Side-chain edits in a helical minibinder against ResA

The target was ResA, a bacterial thiol-disulfide oxidoreductase, and the binder was a 69-residue helical protein. All structures and outcomes described here come from computational prediction, and none was measured in the laboratory.

Target sequence: MSHTYLFRFWTLVVTAMFAFCAGAALKEGKTIPSFQTPLLDGKTASVAVEKGRLTMRLKDRKGNTTLQPKVLVLDFWATWCGPCHVASKWLTQLYQRYRGKGLVVLGISIDEDGRASVAPFVREHRTPYLVGLDPKATVANRFLIEGLPTIYVVNSKGVIVATFEGLPDDPKALEKAIQQAGLR

Starting binder sequence: MESVWDIFEELWRVAVRYMRGEISEEEYLEEVRRLRERMSRLASRRERLMWIAFLAYVKYRIKRYLAER

Structure prediction before any mutation:
């Protein structure tokens, strides 16, 4: 048995996790598909375009809260994804700047063990925005996610204004897209 | 307080400057060496493994950028 078994296994896992395929994600101008995701806080988020308006419903056993963001940022990420941590830092800063102006951020984790890995991360980073769990990658597959991070900036009509496959060059690129999508 | 993730962000910022021609390859490699030294002092074993993977990601992004010029 080779003493390099753990190195080879870990290397293959890490390399596969960072494989990127340019142009595979949903393109600008497309309307997002509807989807549901359980949230870290125990609610379920249902996102769809209703009567031409992007609508997010947050539901638990007691009721339903409806949000209609001016801009929705979808961040597909994982706790083991190094560049995702940088993007999360930037999204936290942007969310705090625009939270009262109609920005909603939903970070969707593809961590296979779900809450077990994601909850400690959110606590450590003090993530202030919504965090969804997608341990089977069902939502990620619907959005054609082939690499991490992938960030969609979505306007109030549910139309993708910008897609970032991998880290944006800097947080100003994300902010410009958010402003173009409807927050000035 | 400096965190491991601040070092990740710095590497990306330096890489972007290099890709834009704002610093030379020699300057870029020296910054990477300096960041790696800081990482070795701060990072847990898991964080060091994530750092290695992030370096590979950054190298890939640089290669792709230069091929598309």
């Amino acid at each position: 048995m080779s003493h390099t078994y753990l190195f080879r296994f870990w290397t293959l896992v890490v390399t596969a996790m960072f494989a990127f395929c340019a142009g595979a994600a949903l393109k600008e101008g497309k309307t997002i598909p509807s989807f549901q995701t359980p949230l870290l806080d125990g609610k379920t988020a249902s996102v769809a375009v209703e009567k031409g308006r992007l609508t997010m419903r947050l539901k638990d056993r007691k009721g339903n809260t409806t949000l209609q963001p001016k801009v929705l940022v979808l961040d597909f990420w994982a706790t083991w994804c190094g560049p995702c941590h940088v993007a999360s830092k930037w999204l936290t800063q942007l969310y705090q700047r625009y939270r009262g102006k109609g920005l909603v951020v939903l970070g969707i984790s593809i961590d296979e063990d779900g809450r077990a890995s994601v909850a400690p991360f959110v606590r450590e980073h003090r993530t202030p925005y919504l965090v969804g769990l997608d341990p089977k990658a069902t939502v990620a597959n619907r959005f054609l996610i082939e690499g991490l991070p992938t960030i969609y900036v979505v306007n109030s009509k549910g139309v993708i204004v910008a897609t970032f496959e991998g880290l944006p060059d800097d947080p100003k690129a994300l902010e410009k897209a958010i402003q173009q999508a409807g927050l000035r | 307080m400096e965190s491991v993730w601040d070092i990740f962000e710095e590497l990306w910022r330096v890489a972007v400057r290099y890709m834009r021609g704002e610093i030379s390859e020699e300057e870029y490699l020296e910054e990477v060496r300096r960041l790696r030294e800081r990482m070795s002092r701060l990072a847990s074993r898991r964080e060091r493994l994530m750092w290695i993977a992030f370096l590979a990601y950054v190298k890939y992004r640089i290669k792709r950028y230069l091929a598309e010029r």

The site considered here lies around the target's C81 and C84. It takes in the loop residues T79 to C81, the helical stretch from G82 to W90, the nearby E124 and H125, and a loop from G166 to D170 that leads into P171. The starting binder could not be placed reliably on the target. Each step edited the best design so far, called the current lead, and was judged against it.

Step 1. The edit E9R reversed a charge in the binder's first helix, where no partner could yet be assigned to the glutamate. The variant was predicted to bind worse and was dropped. It too lacked a dependable pose, so contacts could not explain the difference.

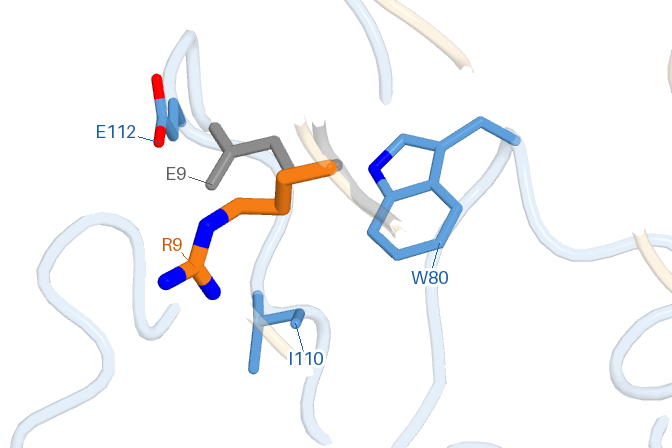
E9R in the superposed designs, with the old side chain in gray, the new one in orange, and target residues W80, I110 and E112 in blue. Dashes in these pictures mark polar contacts in a single prediction; a bond that most other predictions lack is treated as absent in the text.

Step 2. A53G removed a methyl group from the binder's third helix, again at a position with no known partner. The predicted effect was positive, and the variant became the current lead. G53 made no consistent contact with the target. Glycine usually destabilizes a helix, but it may have made room for closer packing here.

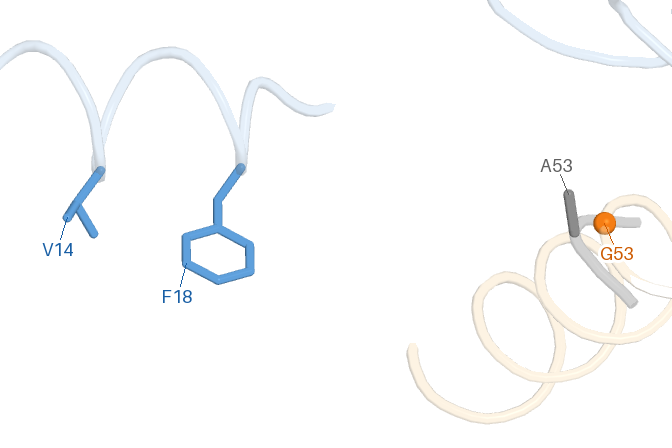
Binder edit A53G, shown with target residues V14 and F18.

Step 3. L49K exchanged a third-helix leucine, which had no lasting contact with the target, for lysine. Predicted affinity was higher, and the edit was carried forward. The lysine found no partner either. A charged side chain may suit an exposed position better than a hydrophobic one, though the contacts offered no evidence for this.

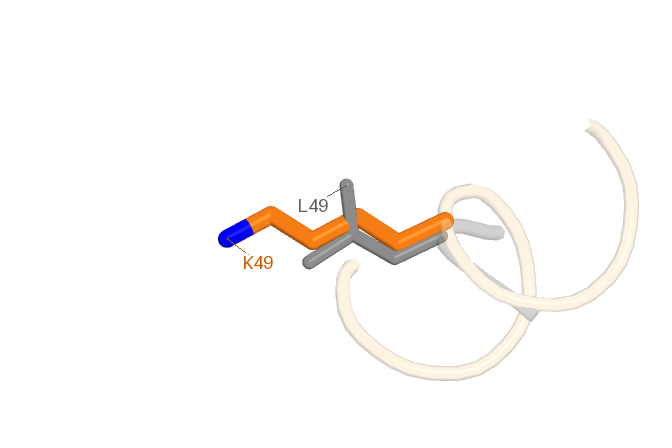
Binder edit L49K, with no target residue near enough to draw.

Step 4. A56V enlarged another third-helix residue that did not regularly touch the target. Predicted binding was essentially unchanged, so the current lead stayed. The binder shifted its pose, but V56 gained no stable contact.

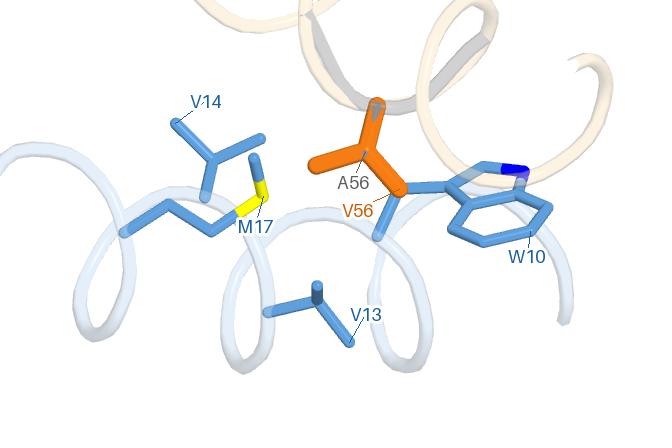
A56V in the superposed designs, with target residues W10, V13, V14 and M17.

Step 5. R13F, F54H and A56V were made together. The binder's R13 and A56 had no regular partners, while its F54 lay against the target's G82 and P83. This variant was predicted to bind better and took over as the current lead, with all three edits. F13 now rested against the target's W90, D170 and P171, H54 kept the contacts with G82 and P83, and V56 remained unengaged. Elsewhere, the binder's W12 gained a contact with the target's P168, and its R20 lost a salt bridge to the target's D170. Phenylalanine suits the nonpolar rings of tryptophan and proline, which makes F13 a plausible contributor, but neither R13F nor F54H was tested alone.

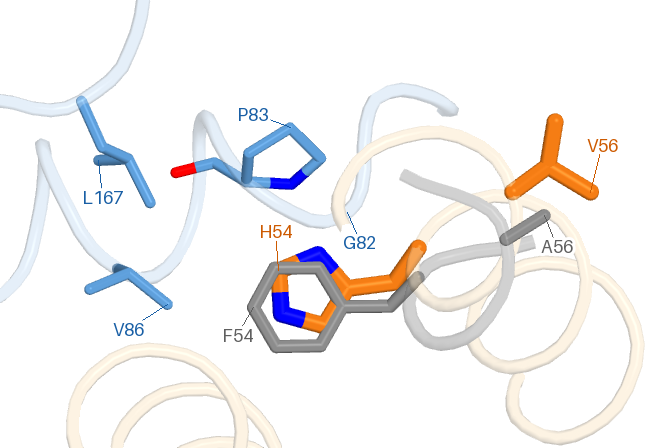
Binder edits F54H and A56V, shown with target residues G82, P83, V86 and L167.

Step 6. W5T, R20E and M50Q altered three contacting residues of the binder. W5 lay against the target's H85 and H125 and hydrogen-bonded to the latter, R20 formed a salt bridge with D169, and M50 touched W80. Predicted affinity was much lower, and the edits were discarded. The variant had no reliable placement on the target. It had given up a large aromatic surface, put an acid where a base had paired with aspartate, and made a hydrophobic contact polar. Any of these could have been costly, and their shares could not be separated.

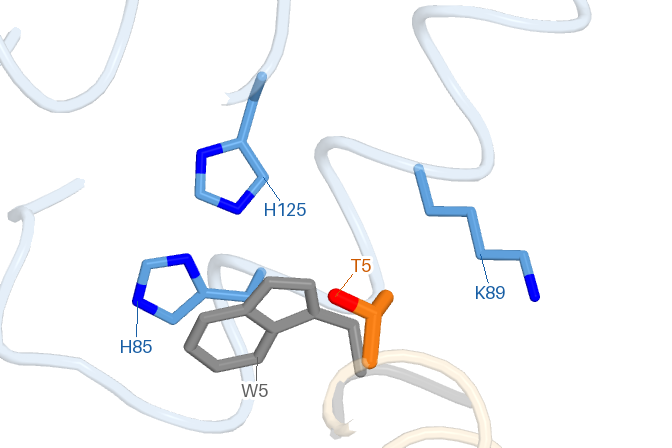
W5T in the superposed designs, with target residues H85, K89 and H125.

Step 7. E9D shortened the binder's glutamate by one methylene group. In the current lead, E9 lay against the target's V86, K89 and W90, with a salt bridge to K89 and a hydrogen bond to W90. The predicted effect was strongly negative, and E9 was retained. No trustworthy pose emerged with aspartate. Since the charge was preserved, the likely problem was reach, perhaps compounded by aspartate's poorer fit in a helix.

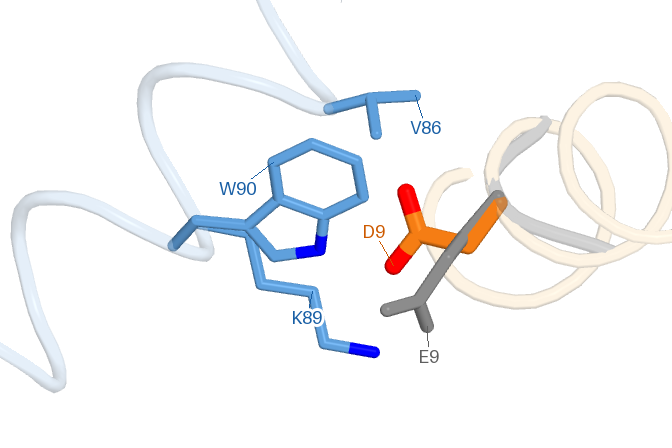
E9D in the superposed designs, with target residues V86, K89 and W90.

Step 8. E9I put a branched hydrophobic side chain in place of the same glutamate, which bridged the target's K89 and W90 beside V86. The variant was predicted to bind far worse and was set aside. Its position on the target was uncertain. Isoleucine can form neither a salt bridge nor a side-chain hydrogen bond, and nonpolar surface apparently could not make up for them.

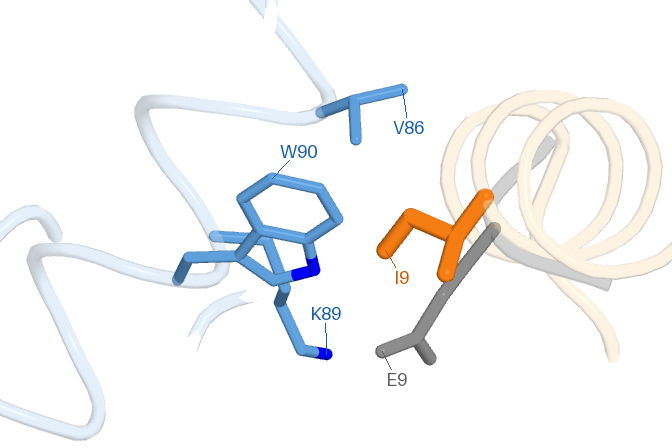
Binder edit E9I, shown with target residues V86, K89 and W90.

Step 9. M50I changed the binder methionine that lay against the target's W80. Predicted affinity was higher, making this variant the current lead. I50 touched the same tryptophan, so the gain did not come from a new partner. Isoleucine is hydrophobic like methionine but less flexible, and it may have fitted the indole ring at a smaller cost in ordering.

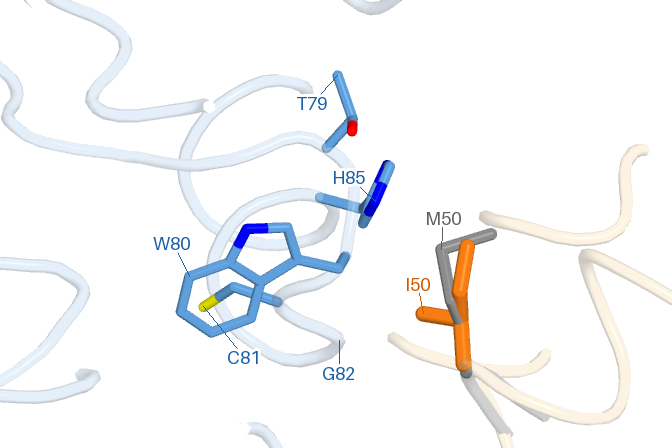
M50I in the superposed designs, with target residues T79, W80, C81, G82 and H85.

Step 10. I52A trimmed a third-helix residue that had no persistent contact with the target. The predicted effect was positive, and the edit was kept. A52 also stayed out of the interface. The benefit was presumably indirect, possibly reflecting alanine's strong preference for helices.

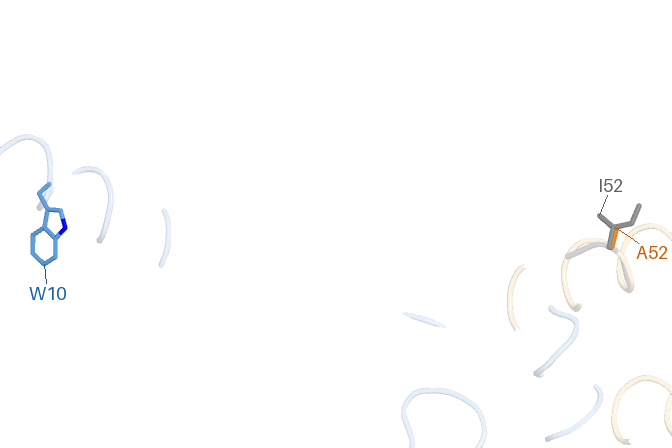
Binder edit I52A, shown with target residue W10.

Step 11. R36N, in the second helix, and K59E, in the third, replaced two basic binder residues, neither of which engaged the target. The pair was predicted to bind better, and both edits entered the current lead. The new residues made no steady contacts, but the first helix settled differently. Its W5 moved from the target's S88 and K89 onto H85, while its F8 lost contact with H85. This adjustment or the more negative net charge may have mattered, and neither edit could be credited individually.

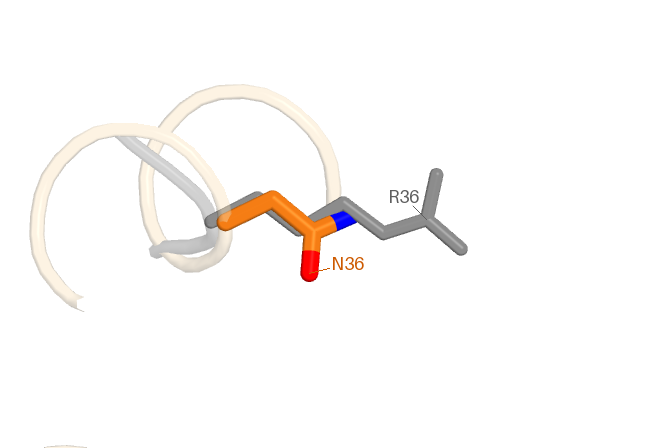
Binder edit R36N, with no target residue near enough to draw.

Step 12. Y57P replaced a binder tyrosine that lay against the target's P83 and hydrogen-bonded to the backbone of L167. Predicted affinity was far lower, and the current lead stood. The variant could not be positioned with confidence. Proline lacks both the aromatic ring and the hydroxyl, and it probably also distorted the third helix.

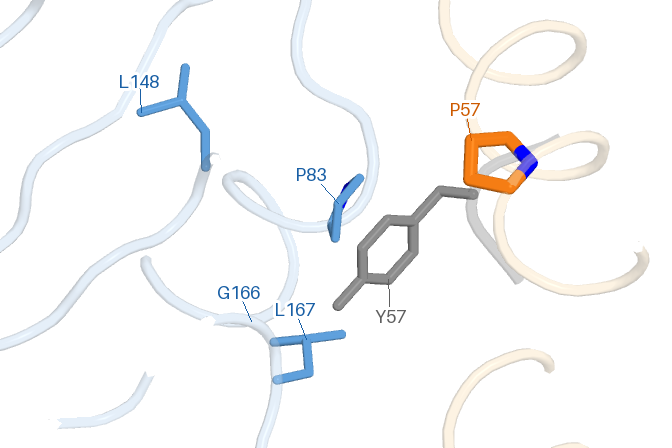
Y57P in the superposed designs, with target residues P83, L148, G166 and L167.

Step 13. H54Q and Y57F were introduced together. The binder's H54 covered the target's G82 and P83, and its Y57 touched P83 while bonding to the L167 backbone. The predicted effect was strongly negative, so neither edit was adopted. Again there was no dependable pose. Phenylalanine lacks the hydroxyl for the backbone hydrogen bond, and glutamine lacks the flat ring that both phenylalanine and histidine had offered at position 54. Either loss, or both, could account for the result.

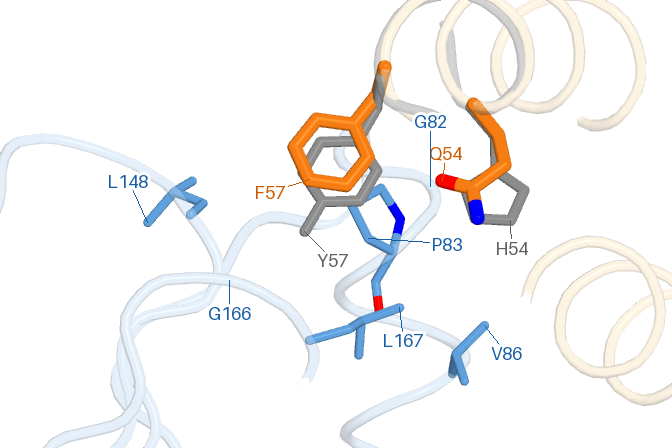
H54Q and Y57F in the superposed designs, with target residues G82, P83, V86, L148, G166 and L167.

Step 14. S44T added a methyl group to a binder loop residue with no regular target partner. Predicted affinity was about the same, and the edit was not carried forward. T44 likewise made no lasting contact, consistent with a conservative change outside the interface.

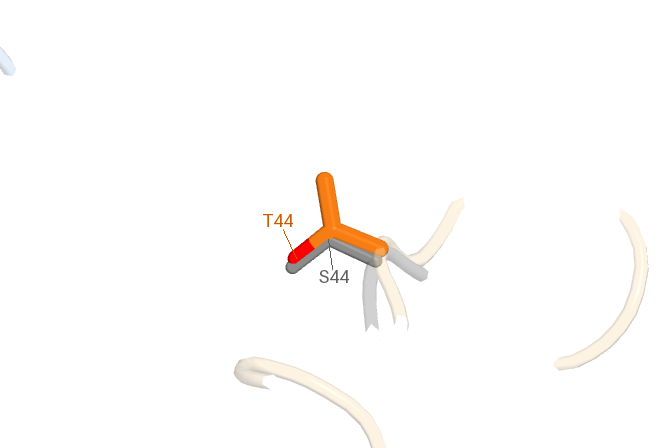
Binder edit S44T, with no target residue near enough to draw.

Step 15. E9Y substituted an aromatic residue for the binder glutamate that touched the target's V86 and formed polar bonds with K89 and W90. The variant was predicted to bind much worse and was rejected. Y9 still lay against K89 and W90, but the salt bridge, the hydrogen bond and the V86 contact were gone. Its neighbors in the binder also rearranged: W5 gained contacts with the target's S88 and K89, W12 exchanged P168 for V86, and F13 lost W90 and D170. Taken with the arginine, aspartate and isoleucine variants, this suggested that position 9 depended on glutamate's combination of length and negative charge.

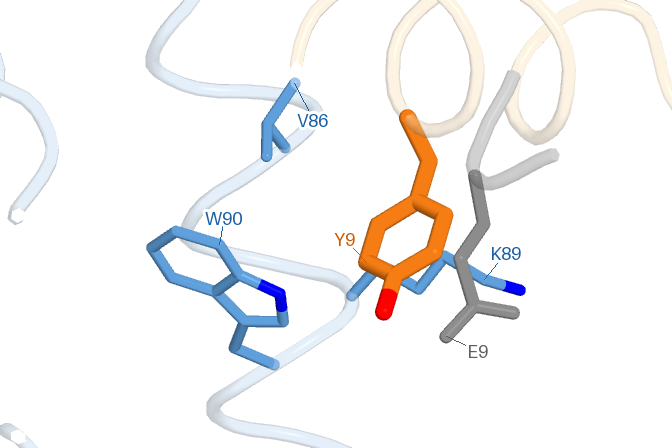
Binder edit E9Y, shown with target residues V86, K89 and W90.

The best design overall was the one reached in step 11, carrying R13F, R36N, L49K, M50I, I52A, A53G, F54H, A56V and K59E. It was predicted to bind far better than the starting binder, and its interface was modelled with confidence.

Final binder sequence: MESVWDIFEELWFVAVRYMRGEISEEEYLEEVRRLNERMSRLASRRERKIWAGHLVYVEYRIKRYLAER

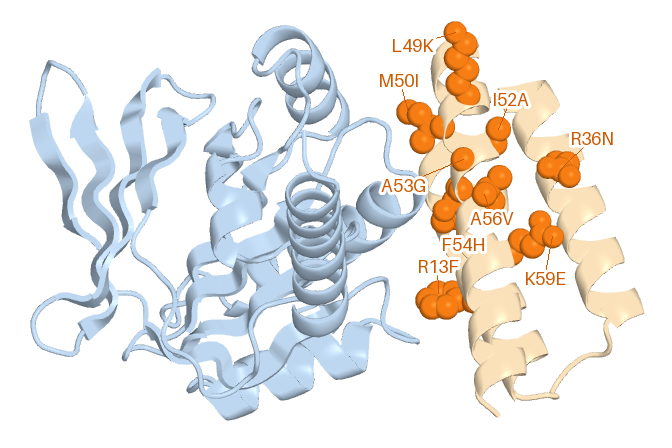
The final complex, with the target in pale blue, the binder in pale orange, and side chains that differ from the start as orange spheres.

For this target, the predictions favor an interface carried by the binder's first and third helices. On the first, the clearest preference is for glutamate at position 9, pairing with the target's K89 and hydrogen-bonding to W90. Aromatic residues surround it, with W5 against the target's H85 and H125, F8 against G82, F13 against W90, D170 and P171, and W12 against W90, L167 and P168. W12 also hydrogen-bonds to the backbone of P168 and D169. At the ends of this patch, the binder's D6 pairs with the target's K89, and its R20 pairs with D169, which V16 also touches. Several of these residues were never varied alone, so their roles are inferred from the modelled contacts.

On the third helix, the predictions favor a hydrophobic residue at position 50 against the target's W80, with isoleucine ahead of methionine. They also appear to favor a flat ring at 54 over G82 and P83, and tyrosine at 57, which joins the binder's R61 in hydrogen-bonding to the target's L167 backbone. The binder's E47 sits close to the like-charged E124 of the target, a possible repulsion that went untested. Positions outside the interface also deserve attention, since small residues at 52 and 53 and lysine at 49 each raised predicted affinity. The changes to avoid are shortening, neutralizing or reversing the acid at position 9, placing proline at 57, and removing several established contacts at once, whether at 5, 20 and 50 or at 54 and 57.